# Designing a nanobody against ribosomal protein L35Ae

The target is L35Ae, a protein of the large (50S) ribosomal subunit, from Conexivisphaera calida. The binder is a 121-residue nanobody, numbered sequentially along its chain rather than by an antibody scheme.

Target sequence: MGPSMRAIIVGYRRGPGKIYQDVALVRVLSWDRSTDLRGWNVVAVDAKGNRYEGIVIRRHGNGDVVRVRFKPNLPGQMIGHPVDMQPGPNMKAN

Starting nanobody: QVQLVESGGGLVQPGGSLRLSCAASGITISGNMMGWYRQAPGKQRELVARSYRLGGTDYADSVKGRFTISRDNDKSTVYLQMNSLKPEDTAVYYCNIVYFDLETEEFYESWGQGTQVTVSS

Computed backbone of the complex, before any changes:
């Protein structure tokens, strides 16, 4: 695996009339913003050991926040938790 | 086309062993989440074992210590080694892949057709 980045889950994306619970907002710590994080893996593990894996889909706003789609969806109690980010090894792009 | 084909099911006595295979075509399994699920008649499909994209694994409590998920990326195949089988393990076993498409920004799932495992004396 290449270098990793630390990040914090800061919320969920919300849309008109709905909450997009499978899209989390993640603030990336120490990101110089020269690296395109689209497609990067995001890993969260809760206190019980349940593992949640996500993939960065795009920037959120002009700062250091990215949108991350998780499968399975994050529970609400993960907001504020640190997570790890790293480049993906392979992904189907078709 | 993403296609998954399970094999290795059959009839086995309690205490026996089986090895299920799931061959994937149309996609690499490296970097994708793979899983085994099972469904007994009249019950909901349940997770049995999961192999995470980044190398971790997870198992249902009822199979821990008896079942092992593994993969061979060169053969595009995921396995479920089932030891110490019990009548409660009788079910159709399904292979699953979860993959991500950057263009649609969505996760997708594909399932095999299933392979029957019957544990009976």

The site lies mostly on the target's strands, with R38 and P72 in loops. It combines hydrophobic residues (I55, I57, F70), basic ones (R38, R51, R69, K71), the polar N41 and the acidic E53. The nanobody's CDR2 faces the region around target E53, while its CDR3 covers the hydrophobic patch and nearby basic residues.

Each candidate carries substitutions in the nanobody and is compared with the parent, the best design so far. All structures and binding effects here come from computation, not measurement.

## Candidate 1: G55Q

In our computational screen, G55Q is predicted to leave binding about unchanged. The CDR2 glycine has no lasting target contact. Glutamine rests against target R51 and hydrogen-bonds to it through the backbone, but binder Y52 loses its own contact with R51, so gain and loss may cancel. The parent stays.

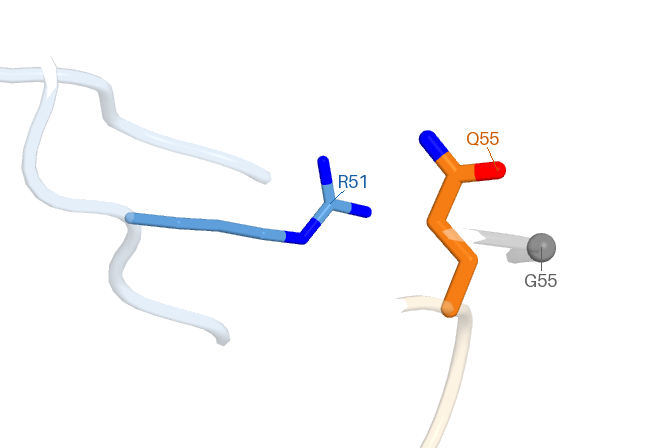
G55Q beside target R51, with the old side chain in gray, the new one in orange and target residues in blue. In every panel, a dashed line is a polar contact in that particular model; the text counts only contacts that most of the models share.

## Candidate 2: R53K/G56Y

We expect R53K/G56Y to weaken binding. In CDR2, lysine keeps arginine's hydrogen bonds to target N41 and E53 and adds one to the G54 backbone, but loses the E53 salt bridge and the I55 contact. The new tyrosine leans on target R51. Lysine may preserve the charge without the reach of arginine, though the two substitutions are not separated. Neither is kept.

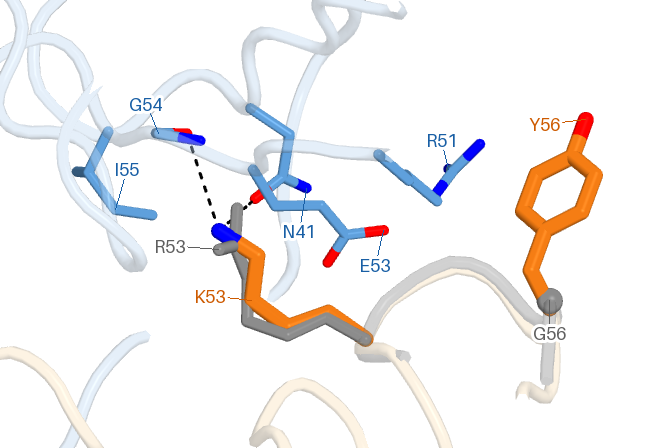
R53K/G56Y with target N41, R51, E53, G54 and I55.

## Candidate 3: R53H

The R53H variant is modelled to bind far less tightly than the parent. It yields no reliable bound structure, so its contacts cannot be read. Histidine is shorter than arginine and mostly neutral, and probably cannot pair with target E53 while also reaching N41 and I55. Arginine stays.

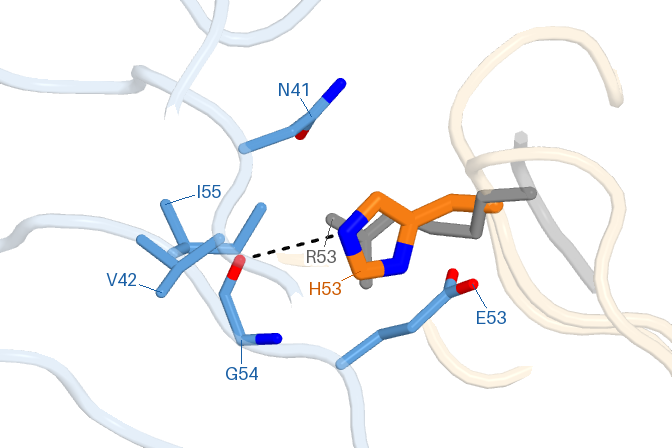
R53H with target N41, E53, G54 and I55.

## Candidate 4: F107W

In the screen, F107W is predicted to strengthen binding. This CDR3 phenylalanine lies against target I55, R69, F70 and K71. Tryptophan covers much the same patch, extends to G54 and hydrogen-bonds to the R69 backbone, which phenylalanine's ring cannot do. Elsewhere, binder G55 gains a backbone hydrogen bond to target R51, and binder L102 settles against target R38. Any of these could contribute, and the candidate becomes the parent.

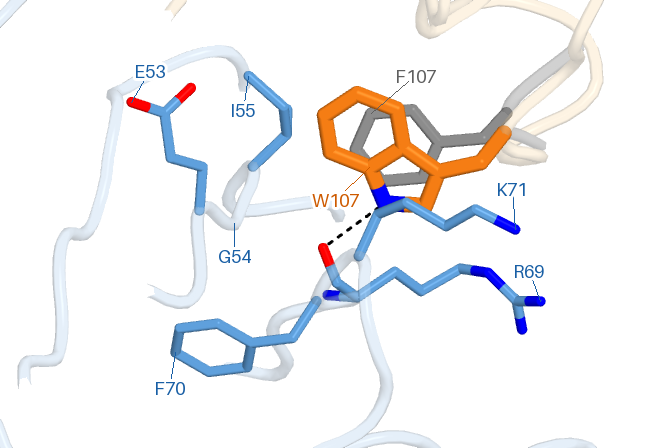
F107W with target G54, I55, R69, F70 and K71.

## Candidate 5: E105D

Our expectation is that E105D leaves binding much as it is. The shorter CDR3 acid retains the salt bridge to target R38, the I57 contact and a backbone hydrogen bond to R69. It loses the salt bridge to target R58, and a backbone bond between binder G26 and target N94 also disappears, apparently at little cost. The parent keeps glutamate.

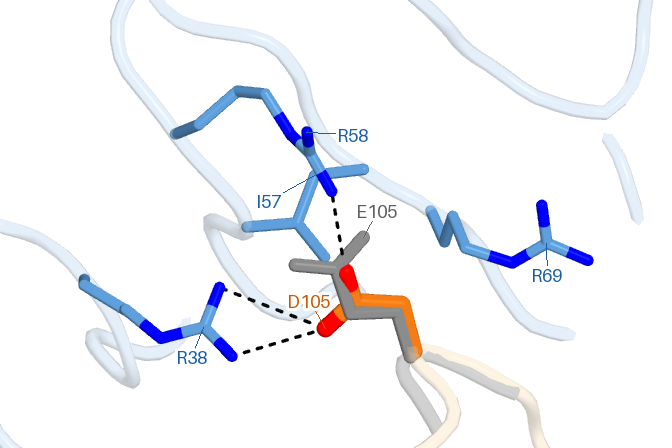
E105D with target R38, I57, R58 and R69.

## Candidate 6: Y52F/L102Y/E106Y

The Y52F/L102Y/E106Y variant is predicted to bind more tightly than the parent. In CDR2, phenylalanine meets target R51 and E53 as tyrosine did. In CDR3, position 102 leaves target R38 and G39 for M91, and position 106 exchanges a salt bridge with target R69 for contact through its ring, a common arrangement beside arginine.

Binder E109 loses its salt bridge to target K71, and binder G26 and I27 lose contact with the target's tail. The contacts do not clearly explain the gain, and no single substitution can be credited. All three join W107 in the new parent.

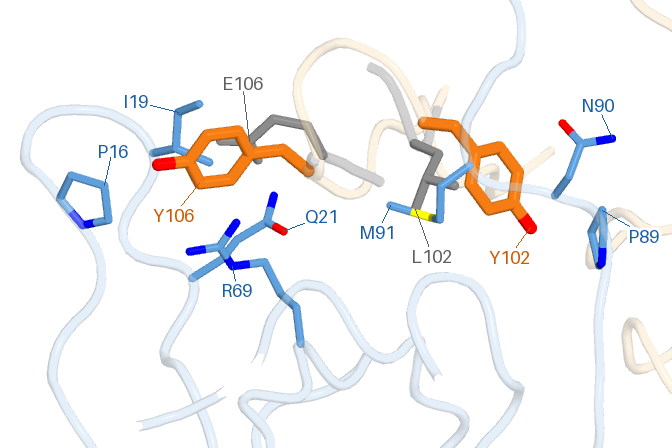
L102Y/E106Y with target Q21, R69 and M91.

## Candidate 7: L54K/Y102S/Y106N

The screen predicts that L54K/Y102S/Y106N greatly weakens binding, and no dependable pose emerges. In the parent, these positions touch target N41, M91 and R69, respectively. Replacing a leucine and two rings with charged or small polar groups plausibly removes too much nonpolar surface from both loops. The parent stays.

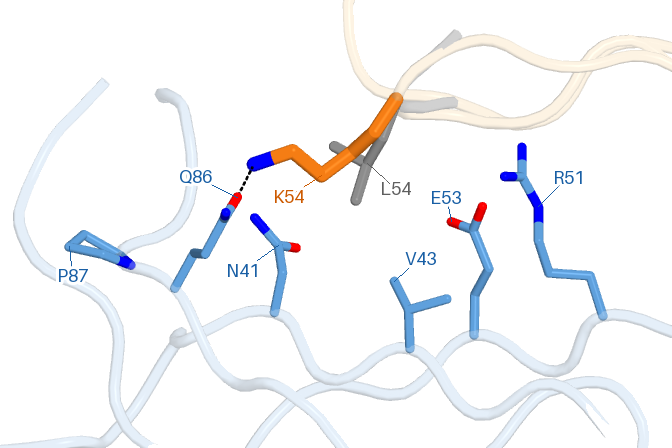
L54K with target N41, V43, R51 and E53.

## Candidate 8: F52H/E105Q/Y106D

We expect F52H/E105Q/Y106D to weaken binding. Histidine touches target R51 but no longer E53. Glutamine keeps glutamate's contacts with target I57 and R69 and adds a hydrogen bond to the I57 backbone. Aspartate meets target R69 without forming a salt bridge. Reduced ring surface at 52 and 106 may be the cost, and the set is dropped.

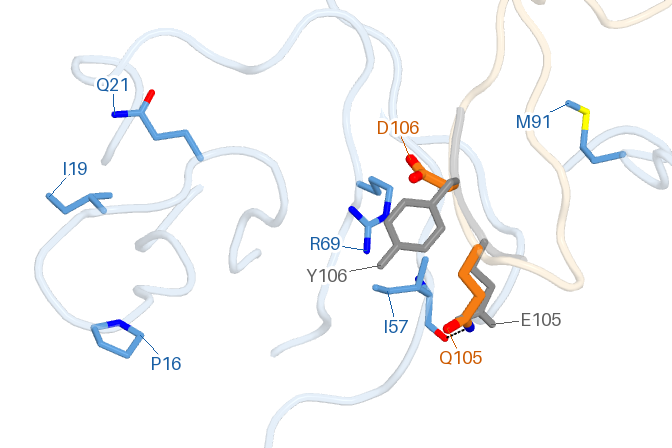
E105Q/Y106D with target Q21, I57 and R69.

## Candidate 9: L54Y/Y106Q

The modelled L54Y/Y106Q complex is less tight than the parent's. Tyrosine at 54 keeps the contact with target N41 and reaches P89, whereas glutamine at 106 only grazes target R69. That loss may outweigh the gain, or the ring may suit position 54 poorly. Neither is kept.

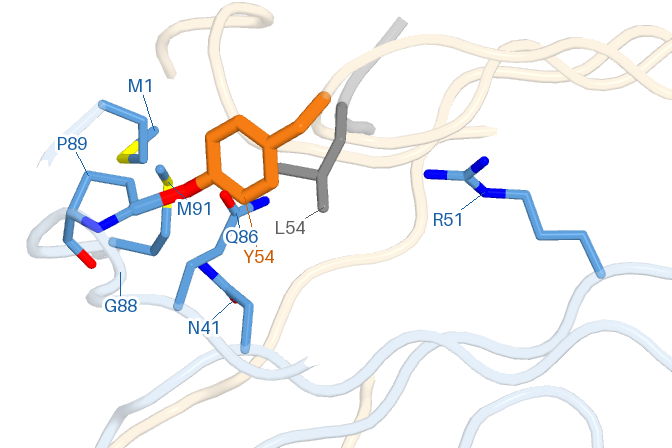
L54Y with target N41, R51 and P89.

## Candidate 10: G55A/Y106E/E109G

In the screen, G55A/Y106E/E109G is predicted to leave binding about the same. Alanine adds packing against target R51 and E53 and a backbone hydrogen bond to E53. Glutamate at 106 still lies along target R69, while glycine at 109 gives up a marginal contact with target K71. Binder M33 newly meets target E53 and K71, and binder F52 reaches target P72. A ring at 106 thus seems dispensable here, perhaps because of these gains. The parent stays.

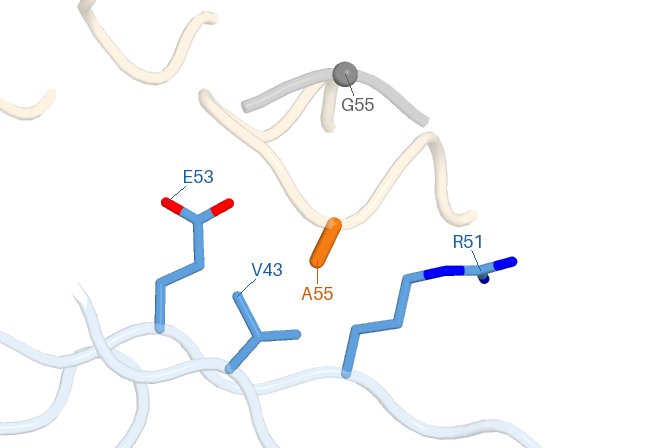
G55A with target V43, R51 and E53, the old binder laid onto the new pose.

## Candidate 11: E105D/W107F

Our expectation is that E105D/W107F strengthens binding. Aspartate forms a salt bridge with target R38, which glutamate lacks in this parent. Phenylalanine gives up tryptophan's hydrogen bonds and its contacts with target Q21 and G54, but still covers I55, R69, F70 and K71. Binder R53 gains contact with target I55, and binder Y102 makes a backbone hydrogen bond to target R38.

Earlier, E105D alone made no predicted difference and tryptophan was favored over phenylalanine, so a substitution's value appears to depend on its neighbors. This pair defines the new parent.

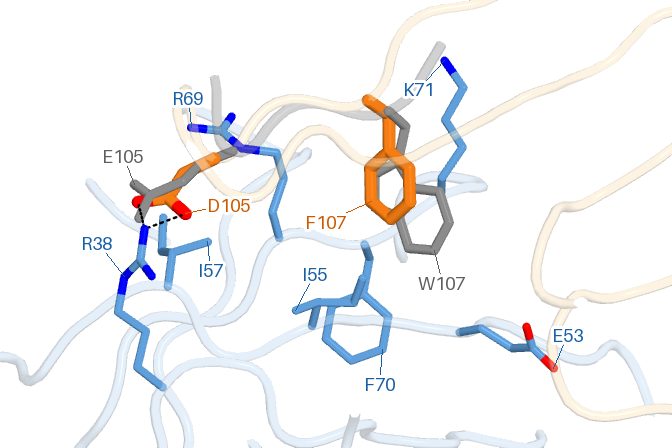
E105D/W107F with target R38, I55, I57, R69, F70 and K71.

## Candidate 12: F52R/F100Y/Y106W

The F52R/F100Y/Y106W variant is computed to bind much less tightly than the parent. Arginine at 52 puts positive charge beside target R51, and binder R53 loses its salt bridge to target E53. In CDR3, tyrosine at 100 keeps target I55 but loses I57. Tryptophan at 106 adds target Q21 to its R69 contact, and binder E109 meets target K71. Repulsion and poorer hydrophobic coverage are likely costs, and the set is dropped.

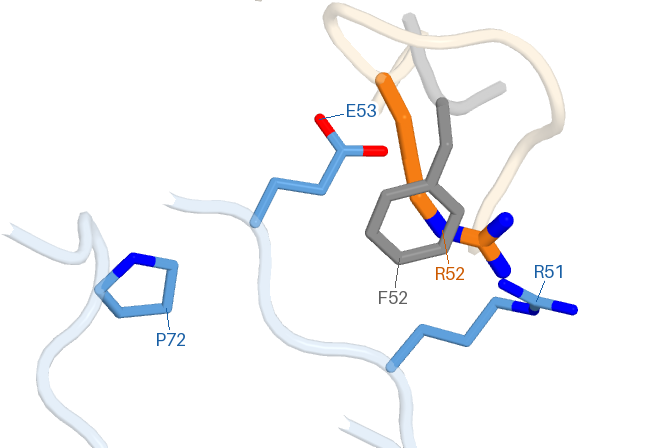
F52R with target R51, E53 and P72.

## Candidate 13: R53K/G55N/F107I

The screen predicts a large loss of binding for R53K/G55N/F107I, with no trustworthy structure of the complex. The candidate removes both the arginine paired with target E53 and the ring covering target I55 and F70, while enlarging a glycine that skims target R51 and E53. Disturbing both loops may be too much. The parent stays.

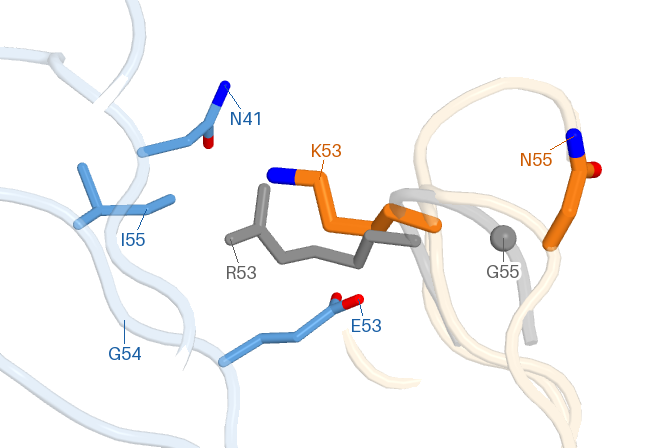
R53K/G55N with target N41, E53, G54 and I55, the variant laid onto the earlier design's pose.

## Candidate 14: L54R/Y106D

We expect L54R/Y106D to weaken binding sharply. Arginine keeps target N41 and hydrogen-bonds to Q86 and the P87 backbone, but loses leucine's packing and backbone hydrogen bond with E53. Aspartate forms salt bridges with target K18 and R69. New polar contacts must repay the cost of shedding water, and these may not make up for the loss at E53. Neither substitution is kept.

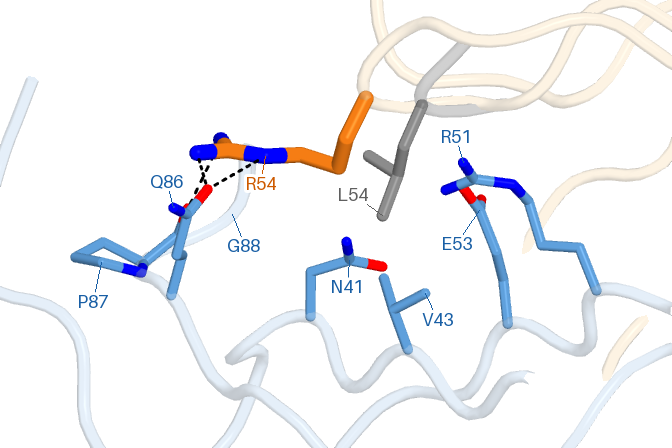
L54R with target N41, E53, Q86 and P87.

## Candidate 15: R53K/F100L

The R53K/F100L variant is predicted to bind far less tightly than the parent, and its placement on the target is uncertain. Both substitutions look conservative. Yet lysine lacks arginine's broad hydrogen-bonding head for target N41, E53 and G54, and leucine offers less surface than phenylalanine to target I55 and I57. Either could be responsible, and the parent stays.

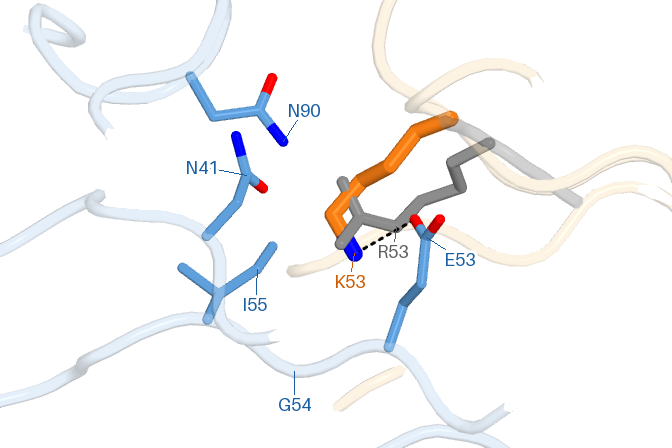
R53K with target N41, E53, G54 and I55.

## Candidate 16: Y106F

In the screen, Y106F is predicted to leave binding essentially unchanged. Both rings rest against target R69, which suggests that the hydroxyl contributes little. The parent keeps tyrosine.

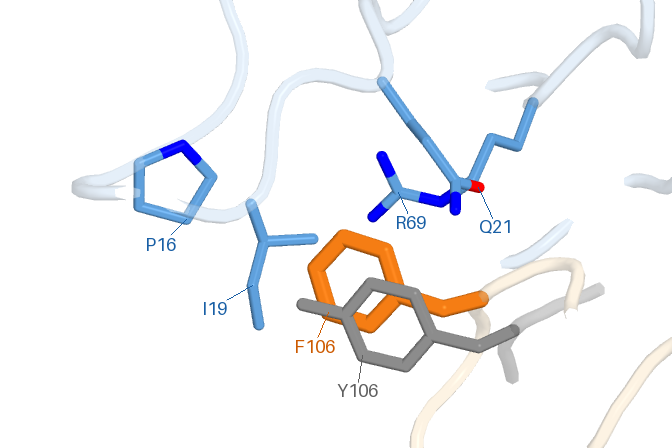
Y106F with target P16, I19, Q21 and R69.

## Candidate 17: F100Y/Y106H/F107Y

Our expectation is that F100Y/Y106H/F107Y greatly weakens binding. Tyrosine at 100 trades target I57 for R69, and histidine adds a hydrogen bond to R69. Tyrosine at 107 hydrogen-bonds to the target's E53 backbone but leaves I55, while binder R53 stops packing against E53. The added hydroxyls may draw the rings off the isoleucines, though histidine's share is unknown. The set is dropped.

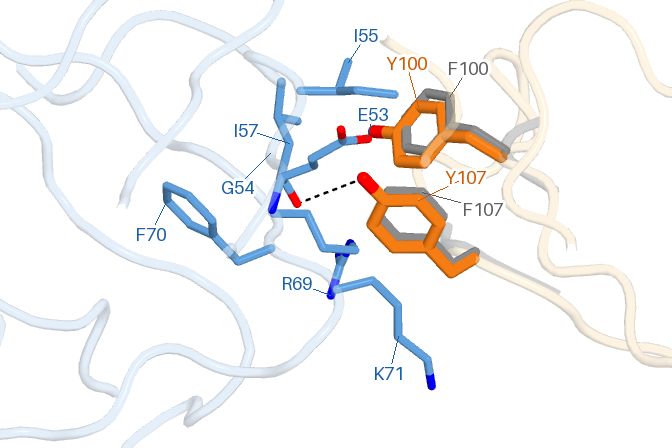
F100Y/F107Y with target E53, I55, I57, R69, F70 and K71.

## Candidate 18: R50E

The R50E variant is modelled to bind much less tightly than the parent. This CDR2 arginine only brushes target P72, and glutamate makes no lasting contact. Binder Y106 and F107 gain contacts with target Q21. These changes do not explain so large an effect, though R50 might support the nanobody's own loops. Arginine stays.

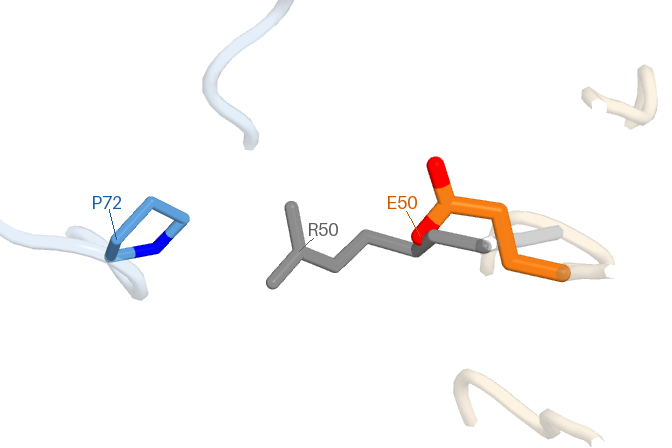
R50E beside target P72.

## The final design

The best design overall is candidate 11, which differs from the start by Y52F/L102Y/E105D/E106Y, with position 107 back at phenylalanine. It is predicted to bind far better than the start, and its interface is modelled with confidence.

Final nanobody: QVQLVESGGGLVQPGGSLRLSCAASGITISGNMMGWYRQAPGKQRELVARSFRLGGTDYADSVKGRFTISRDNDKSTVYLQMNSLKPEDTAVYYCNIVYFDYETDYFYESWGQGTQVTVSS

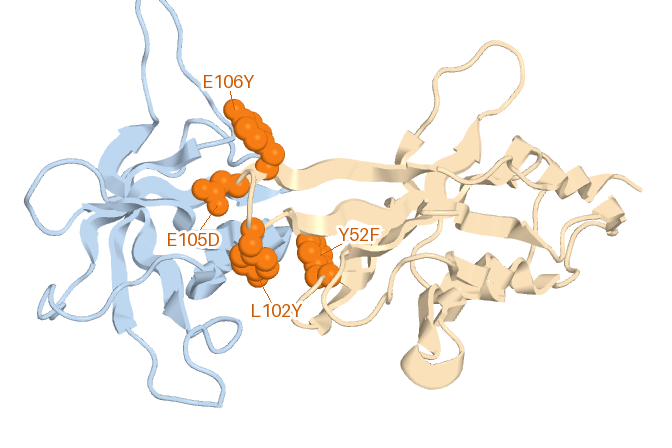
The whole final complex, with the target in pale blue, the binder in pale orange and side chains that differ from the start as orange spheres.

## What this target wants from a binder

In CDR2, the predictions favor arginine at 53, pairing with target E53 and reaching N41, G54 and I55. It is best flanked by an uncharged ring at 52, against target R51 and E53, and by leucine at 54. Position 55 tolerates some variation.

In CDR3, they favor phenylalanine at 100 over target I55 and I57, and phenylalanine or, depending on context, tryptophan at 107 over target I55, F70 and K71. Binder V98 also meets that lysine. Aspartate at 105 and the backbone of Y102 engage target R38. Tyrosine and phenylalanine serve equally at 106 beside target R69, where glutamate is tolerated in one combination.

The predictions argue against replacing binder R53 or reversing the charge of R50. On the weaker evidence of combined substitutions, they also disfavor positive charge at 52 or 54, and trading the phenylalanines at 100 and 107 for tyrosine or aliphatic side chains.